# Editing a minibinder against a Piscirickettsiaceae thioredoxin domain

The target is a thioredoxin domain-containing protein from Piscirickettsiaceae.

Target sequence: MLKPIFLSTKMRQLSAVLTLSIALLSVNSDAHAGEILPLAVDLQKSGQIATKNKVPVVIFATATWCNYCKKLEQNILYPLLQTTDLENYAQFSQLVLDKSHWMMKDFNGSDIEMKTLGPKLGVIVAPTTLFFDGEGNQIADPIIGLTLEEFYPGNLERAINQALAKLGNDKRVDIYKMVEESKVNYQPQ

Starting binder, 84 residues: MKVVEFEVKDENGEERPVKAIIDLDEGNALVVNYKGKILEIPFADKEDVEKQLKYIKKRNKKEPDEYKKAAIKALEAILEELEK

Co-folded model of the target and the binder:
Amino acid sequence: MLKPIFLSTKMRQLSAVLTLSIALLSVNSDAHAGEILPLAVDLQKSGQIATKNKVPVVIFATATWCNYCKKLEQNILYPLLQTTDLENYAQFSQLVLDKSHWMMKDFNGSDIEMKTLGPKLGVIVAPTTLFFDGEGNQIADPIIGLTLEEFYPGNLERAINQALAKLGNDKRVDIYKMVEESKVNYQPQ
Amino acid sequence: MKVVEFEVKDENGEERPVKAIIDLDEGNALVVNYKGKILEIPFADKEDVEKQLKYIKKRNKKEPDEYKKAAIKALEAILEELEK
Repeated sequence: MLKPIFLSTKMRQLSAVLTLSIALLSVNSDAHAGEILPLAVDLQKSGQIATKNKVPVVIFATATWCNYCKKLEQNILYPLLQTTDLENYAQFSQLVLDKSHWMMKDFNGSDIEMKTLGPKLGVIVAPTTLFFDGEGNQIADPIIGLTLEEFYPGNLERAINQALAKLGNDKRVDIYKMVEESKVNYQPQ
Repeated sequence: MKVVEFEVKDENGEERPVKAIIDLDEGNALVVNYKGKILEIPFADKEDVEKQLKYIKKRNKKEPDEYKKAAIKALEAILEELEK
């Protein structure tokens, strides 16, 4: 009679450990890269939020063939947006230049194809980072294409802080400090 | 506008000429290497240049290359001009 009780107790302990491990894996799998840097599907709504909060609309224009875009996303943008408070200083979206049939709303609420909007905003290369007010007016110089990865944090900091100042927001970002924070806290997906 | 000339080692260890064209009024520098490749380095002030230098030096120590080396020397020249 004692042997069946011991066996049942040992199997319950193993099951509890396995269940706990599965639960931890489930928590880790809830993060999505698309939620970190969402597609620019509605710039009118993004613009309204940006105006309310006195922050720029920041558009990261990318293309599916762009390896340097992927490096900036993986090494800088995703870590910053996932692990820091950067989203409190700017409305971030991505615009995919080479996608056909993806419809979105422009800043004025007009329907437009995403691949048509890029050129309309003056994008000719990927990556390009654009900085707008809530009405779609440019409020900082874009970050265009051939920048070394090492220059992107500084270019982003200067542009966001210029945009914040133009919008009458007294807050400023320190992107270099945020990059260091992200290296400690980022969990790659 | 100030022009600074220096050398950096390429991937084969050979010293190659680099020219930095520094515009203190615009807060911008163009760094032109021996192949004619142009790096643009915008800067706001001394504090910004010091932050750029700290970051890129750390990156170059981890993964050295001739473009980071050229940028470091250009940023050092910019900082010298800002300090007088």

All structures and outcomes here are computed, not measured, so real binding may differ.

## The binder's first helix

The first variant changes Arg59 to Ile and is predicted to lose a great deal of affinity. In the starting design, our baseline for now, this arginine lies against the target's Glu150 and forms salt bridges with it and Glu149. Isoleucine is short, branched and uncharged, and with it the binder has no reliable placement on the target. The acidic patch probably needs a long, polar partner.

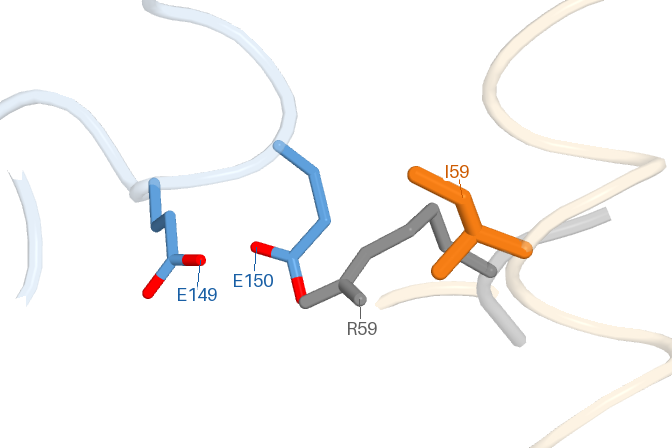
Arg59 to Ile beside Glu149 and Glu150, with the old side chain in gray, the new one in orange and target residues in blue. The close-ups each come from a single predicted structure, whose polar contacts are dashed; the text goes by what most predictions agree on, which may be fewer bonds.

The variant combining Tyr55 to Ile with Lys58 to Asn is expected to bind the target far worse. The binder's Tyr55 spreads its ring across the target's Glu150, Pro153, Tyr176 and Val179, while Lys58, a turn along the helix, pairs with Glu180. The edits remove a broad surface and a charge together, and no dependable complex emerges. Either loss could be responsible.

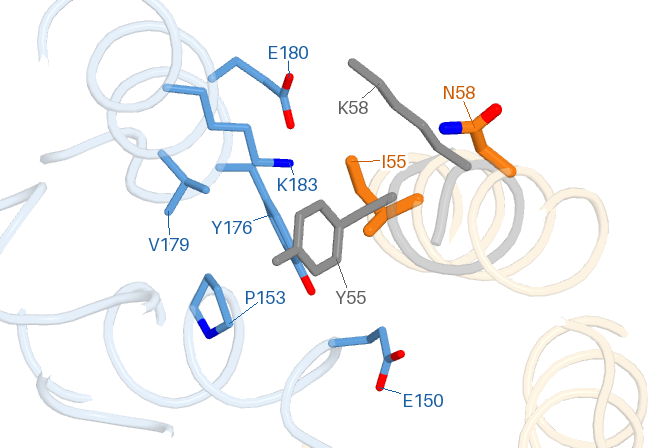
Tyr55 to Ile and Lys58 to Asn, with the target's Glu150, Pro153, Tyr176, Val179, Glu180 and Lys183.

With Lys62 to Glu, the modelled interface becomes stronger. Neither side chain holds a lasting contact with the target here, and the binder's Arg59 even loses its salt bridge to Glu149, so the contacts don't explain the gain. Glu62 joins the baseline.

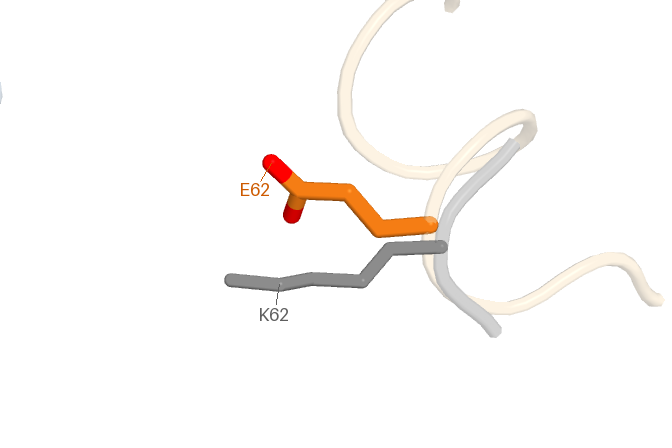
Lys62 to Glu, with no target residue near enough to draw.

## Facing Glu150 and Leu148

The Lys68 to Glu variant suffers a large drop in predicted affinity. Lys68 reaches from the binder's second helix to rest against the target's Glu150 and form a salt bridge. Reversing the charge would put acid against acid, a likely reason why the binder no longer finds a convincing position.

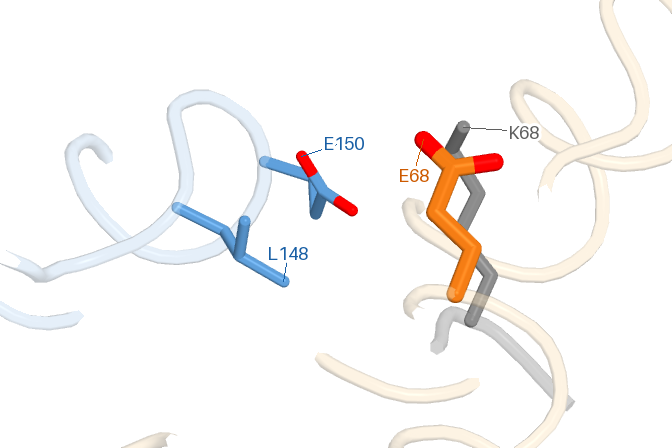
Lys68 to Glu near the target's Leu148 and Glu150.

Pairing Leu39 to Met with Lys68 to Glu gives a variant computed to bind far worse. In the baseline, Leu39 sits on the binder's fourth strand against the target's Thr147 and Leu148. Again there is no trustworthy complex. Since Glu68 does that by itself, all we learn about methionine is that it doesn't compensate.

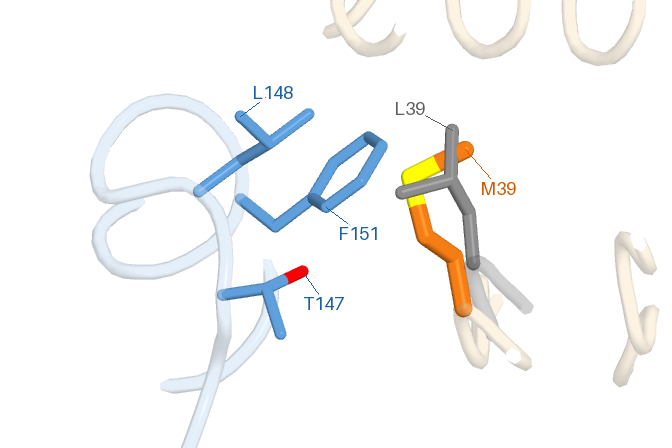
Leu39 to Met, with the target's Thr147, Leu148 and Phe151.

## The fourth strand and Arg158

Under Pro42 to Gln plus Asp48 to Tyr, the interface is predicted to weaken. The baseline holds the target's Arg158 through a hydrogen bond from the backbone of Pro42 and a salt bridge from Asp48, on the first helix. Gln42 only grazes the target, though the backbone of neighboring Phe43 picks up a bond to Arg158. Tyr48 leans on Gly154 and Arg158 and hydrogen-bonds to the backbone of Gly154 and Asn155.

Elsewhere, the binder's Ile56 meets Phe151, and Lys58 regains its intermittent salt bridge to Glu180. These additions may not repay the lost charge pairing with Arg158, but the two edits can't be separated.

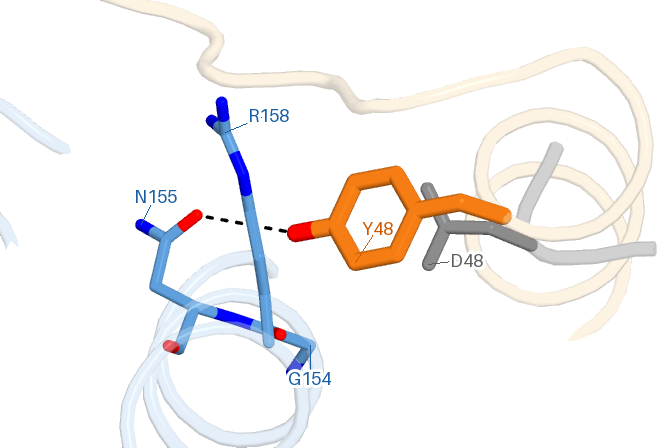
Asp48 to Tyr beside the target's Gly154, Asn155 and Arg158.

The Phe43 to Trp variant roughly keeps its predicted affinity. Phe43, on the fourth strand, has no consistent contact with the target, and the larger ring only brushes Arg158. That seems too little to matter, and Phe43 stays.

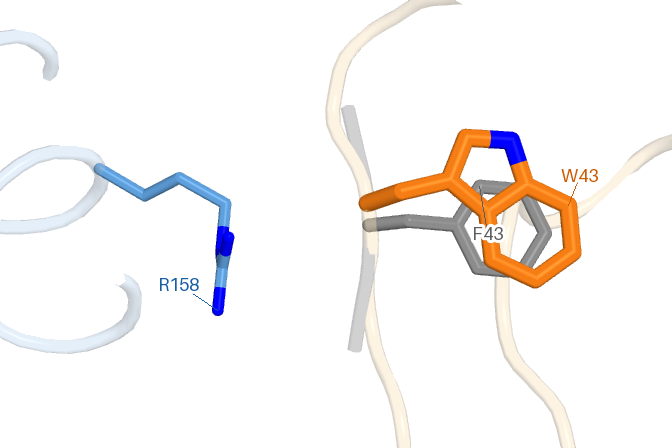
Phe43 to Trp near the target's Arg158.

The Phe43 to Tyr variant is expected to bind about as well as the baseline. Tyrosine also just skims Arg158, and the salt bridge from the binder's Lys58 to Glu180 reappears without evident benefit. The three aromatic rings look interchangeable, and the baseline is unchanged.

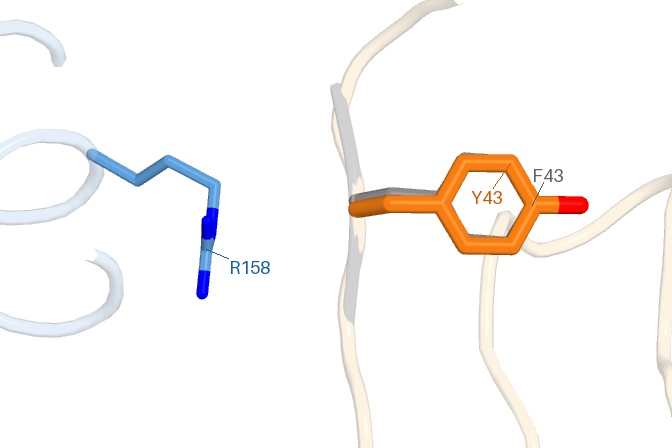
Phe43 to Tyr near the target's Arg158.

Changing Pro42 to Asn strengthens the predicted interface. The backbone hydrogen bond to the target's Arg158 survives, and the binder's Lys58 again pairs with Glu180. That bridge also appeared in variants that did not improve, so it is a weak explanation. Perhaps removing proline's rigid ring lets the strand settle more comfortably. Asn42 is carried forward alongside Glu62.

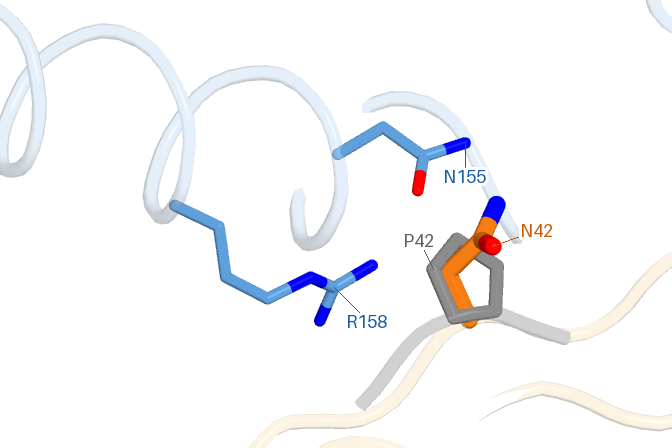
Pro42 to Asn, with the target's Asn155 and Arg158.

## Along the target's 147–151 stretch

The Arg59 to Glu variant loses affinity in the prediction. Glutamate still lies against the target's Glu150, but a salt bridge has become a meeting of like charges. It does pair with the target's Lys183, which may be why this edit costs less than isoleucine did. Even so, Glu150 appears to be the more valuable partner.

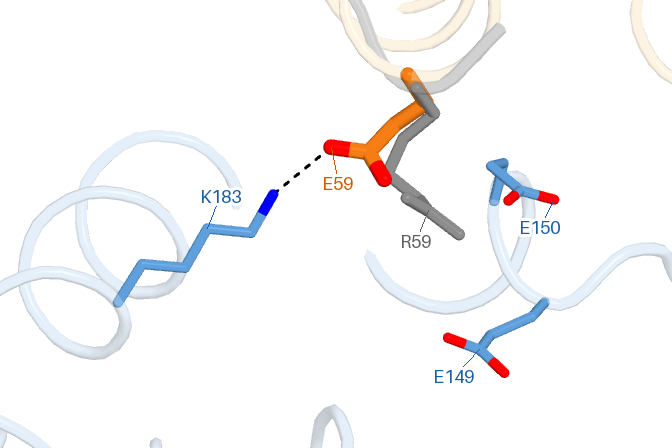
Arg59 to Glu among the target's Glu149, Glu150 and Lys183.

The Leu39 to His variant is modelled to bind about equally well. In the current baseline, this strand leucine only lightly touches the target's Thr147 and Phe151, whereas histidine sits against Thr147 and Leu148. The fuller contact brings no clear advantage, so Leu39 remains.

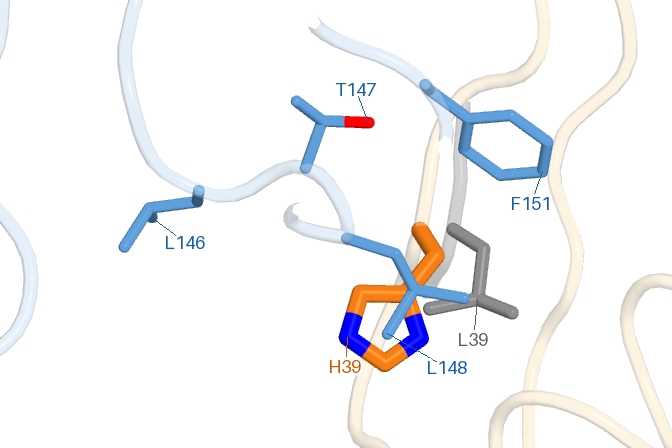
Leu39 to His beside the target's Leu146, Thr147, Leu148 and Phe151.

Under Gln52 to Met and Arg59 to Asn, both on the first helix, the computed interface becomes weaker. Met52 settles against the target's Tyr176, which glutamine only grazed. Asn59 hydrogen-bonds to Lys183 and leaves Glu150, which takes a hydrogen bond from the binder's Asn60. Asp48 also loses its close fit against Arg158. Losing the Arg59 salt bridge would match the other results at that position, though Met52 may share the blame.

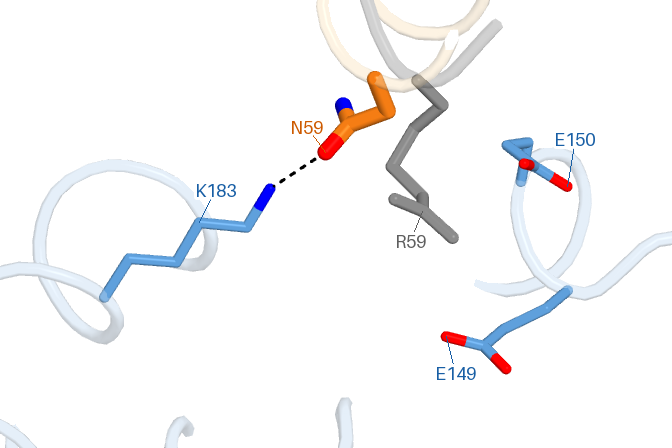
Arg59 to Asn, with the target's Glu149, Glu150 and Lys183.

The Ile56 to Trp variant is predicted to lose much of its affinity. Ile56, on the first helix, fits against the target's Glu150, and with tryptophan the binder has no reliable docking position. The bulky double ring probably crowds a spot suited to a compact side chain.

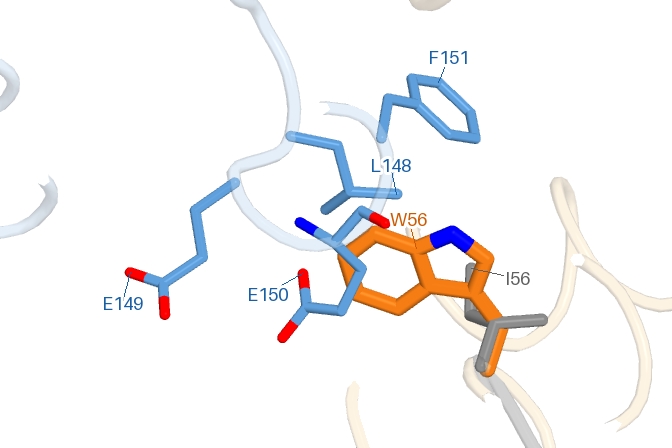
Ile56 to Trp laid onto the baseline's pose, beside the target's Leu148, Glu149, Glu150 and Phe151.

## The binder's second helix

The variant with Tyr67 to Asp and Leu75 to Phe is expected to bind the target better. Position 67 makes only glancing contact with the target's Leu148, before and after. Leu75 had no regular partner, but Phe75 reaches the target's Phe151, and the binder's Leu39 now closes against that ring too. Better burial of this hydrophobic side chain is the plausible cause, although neither edit is tested alone. Both enter the baseline.

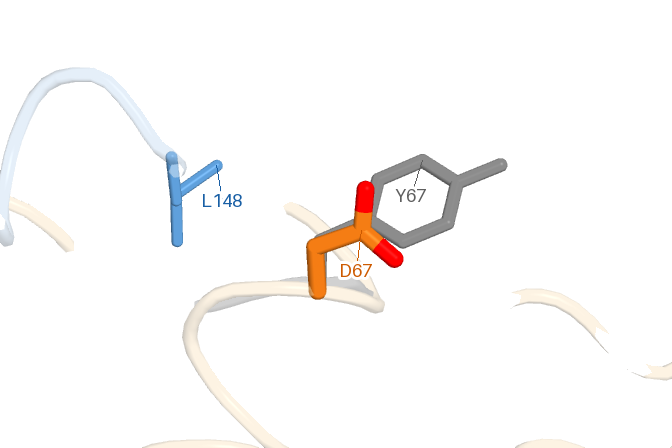
Tyr67 to Asp near the target's Leu148.

With Asp67 to Arg, the predicted interface is neither stronger nor weaker. The longer arginine lies against the target's Leu148, which aspartate hardly reached. As with His39, added contact with this loop residue seems to earn little. Asp67 stays.

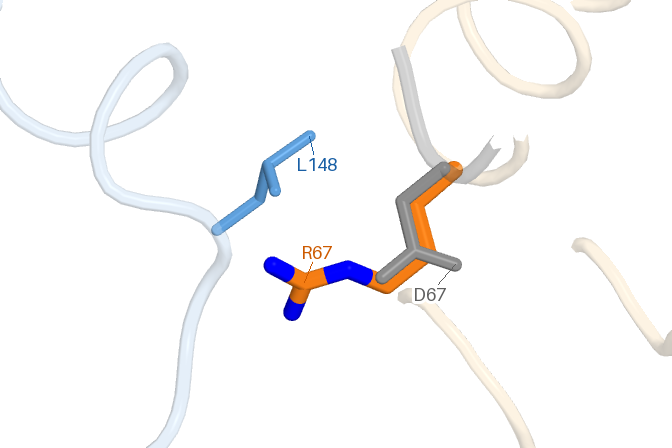
Asp67 to Arg near the target's Leu148.

## Toward Lys183 and Arg158

The Glu62 to Arg variant holds about the same predicted affinity. By now the binder's Glu62 forms a salt bridge with the target's Lys183. Arginine replaces it with like charges side by side, while the backbone of the binder's Glu40 gains a hydrogen bond to Thr147. Either these changes offset each other or the bridge matters little. Glu62 is retained.

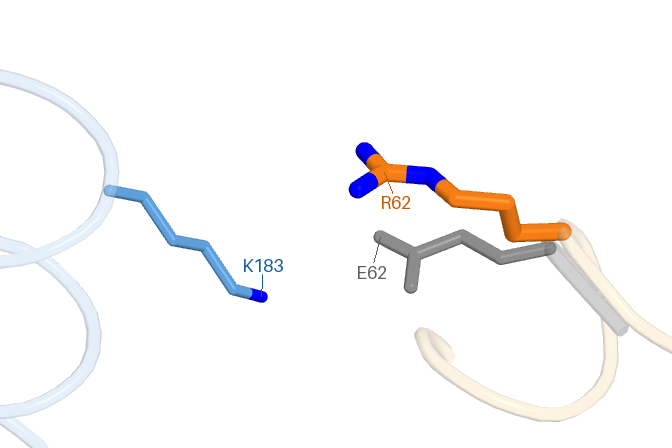
Glu62 to Arg beside the target's Lys183.

The Phe43 to Val variant is computed to bind worse. Phenylalanine lightly touches the target's Arg158 in this baseline, and valine has no sustained contact. Next door, the binder's Asn42 loses its backbone hydrogen bond to Arg158 and bonds to Asn155 instead. Since tryptophan and tyrosine were tolerated, a large ring may help hold the strand in position.

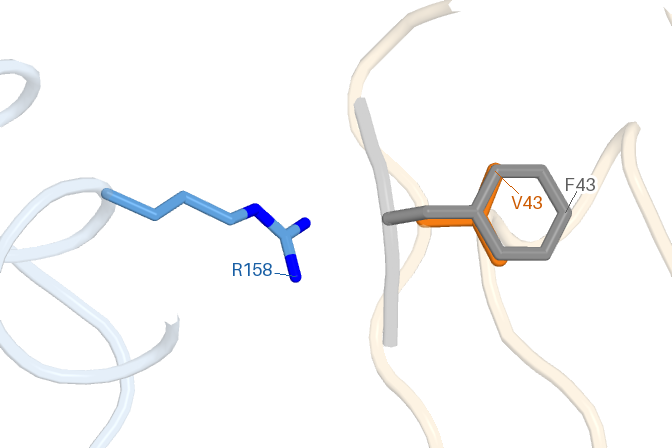
Phe43 to Val near the target's Arg158.

## The whole interface

The best design carries Pro42 to Asn, Lys62 to Glu, Tyr67 to Asp and Leu75 to Phe. It is predicted to bind far better than the starting design, with a confidently modelled interface.

Final sequence: MKVVEFEVKDENGEERPVKAIIDLDEGNALVVNYKGKILEINFADKEDVEKQLKYIKKRNKEEPDEDKKAAIKAFEAILEELEK

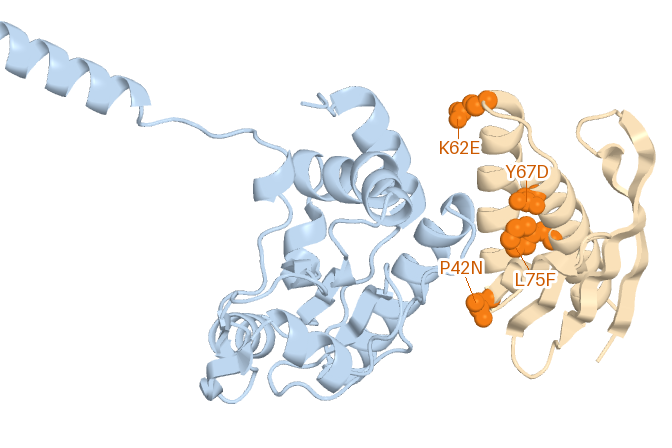
The final complex, with the target in pale blue, the binder in pale orange and the changed side chains as orange spheres.

The predictions favor long, positive side chains at binder positions 59 and 68, both paired with the target's Glu150, with a compact hydrophobic residue at 56 beside them. They favor covering the target's Phe151 with nonpolar side chains: Leu39, Ile41, Ala71 and Phe75. For the target's Arg158, the preferred arrangement is an acid at 48 and a backbone hydrogen bond from 42, where asparagine outperforms proline, with an aromatic ring at 43.

The best design also keeps Tyr55 across the target's Pro153 and Tyr176, Lys58 paired with Glu180, and Lys51 paired with Glu157 and Asp174. Their individual worth is less certain, because Tyr55, Lys58 and Asp48 were edited only in combinations, and Lys51 never.

The predictions argue against an acid at 68, replacing Arg59, a bulky ring at 56 and a small branched residue at 43. Extra contact with the target's Leu148, or a particular charge facing Lys183, appears to offer little.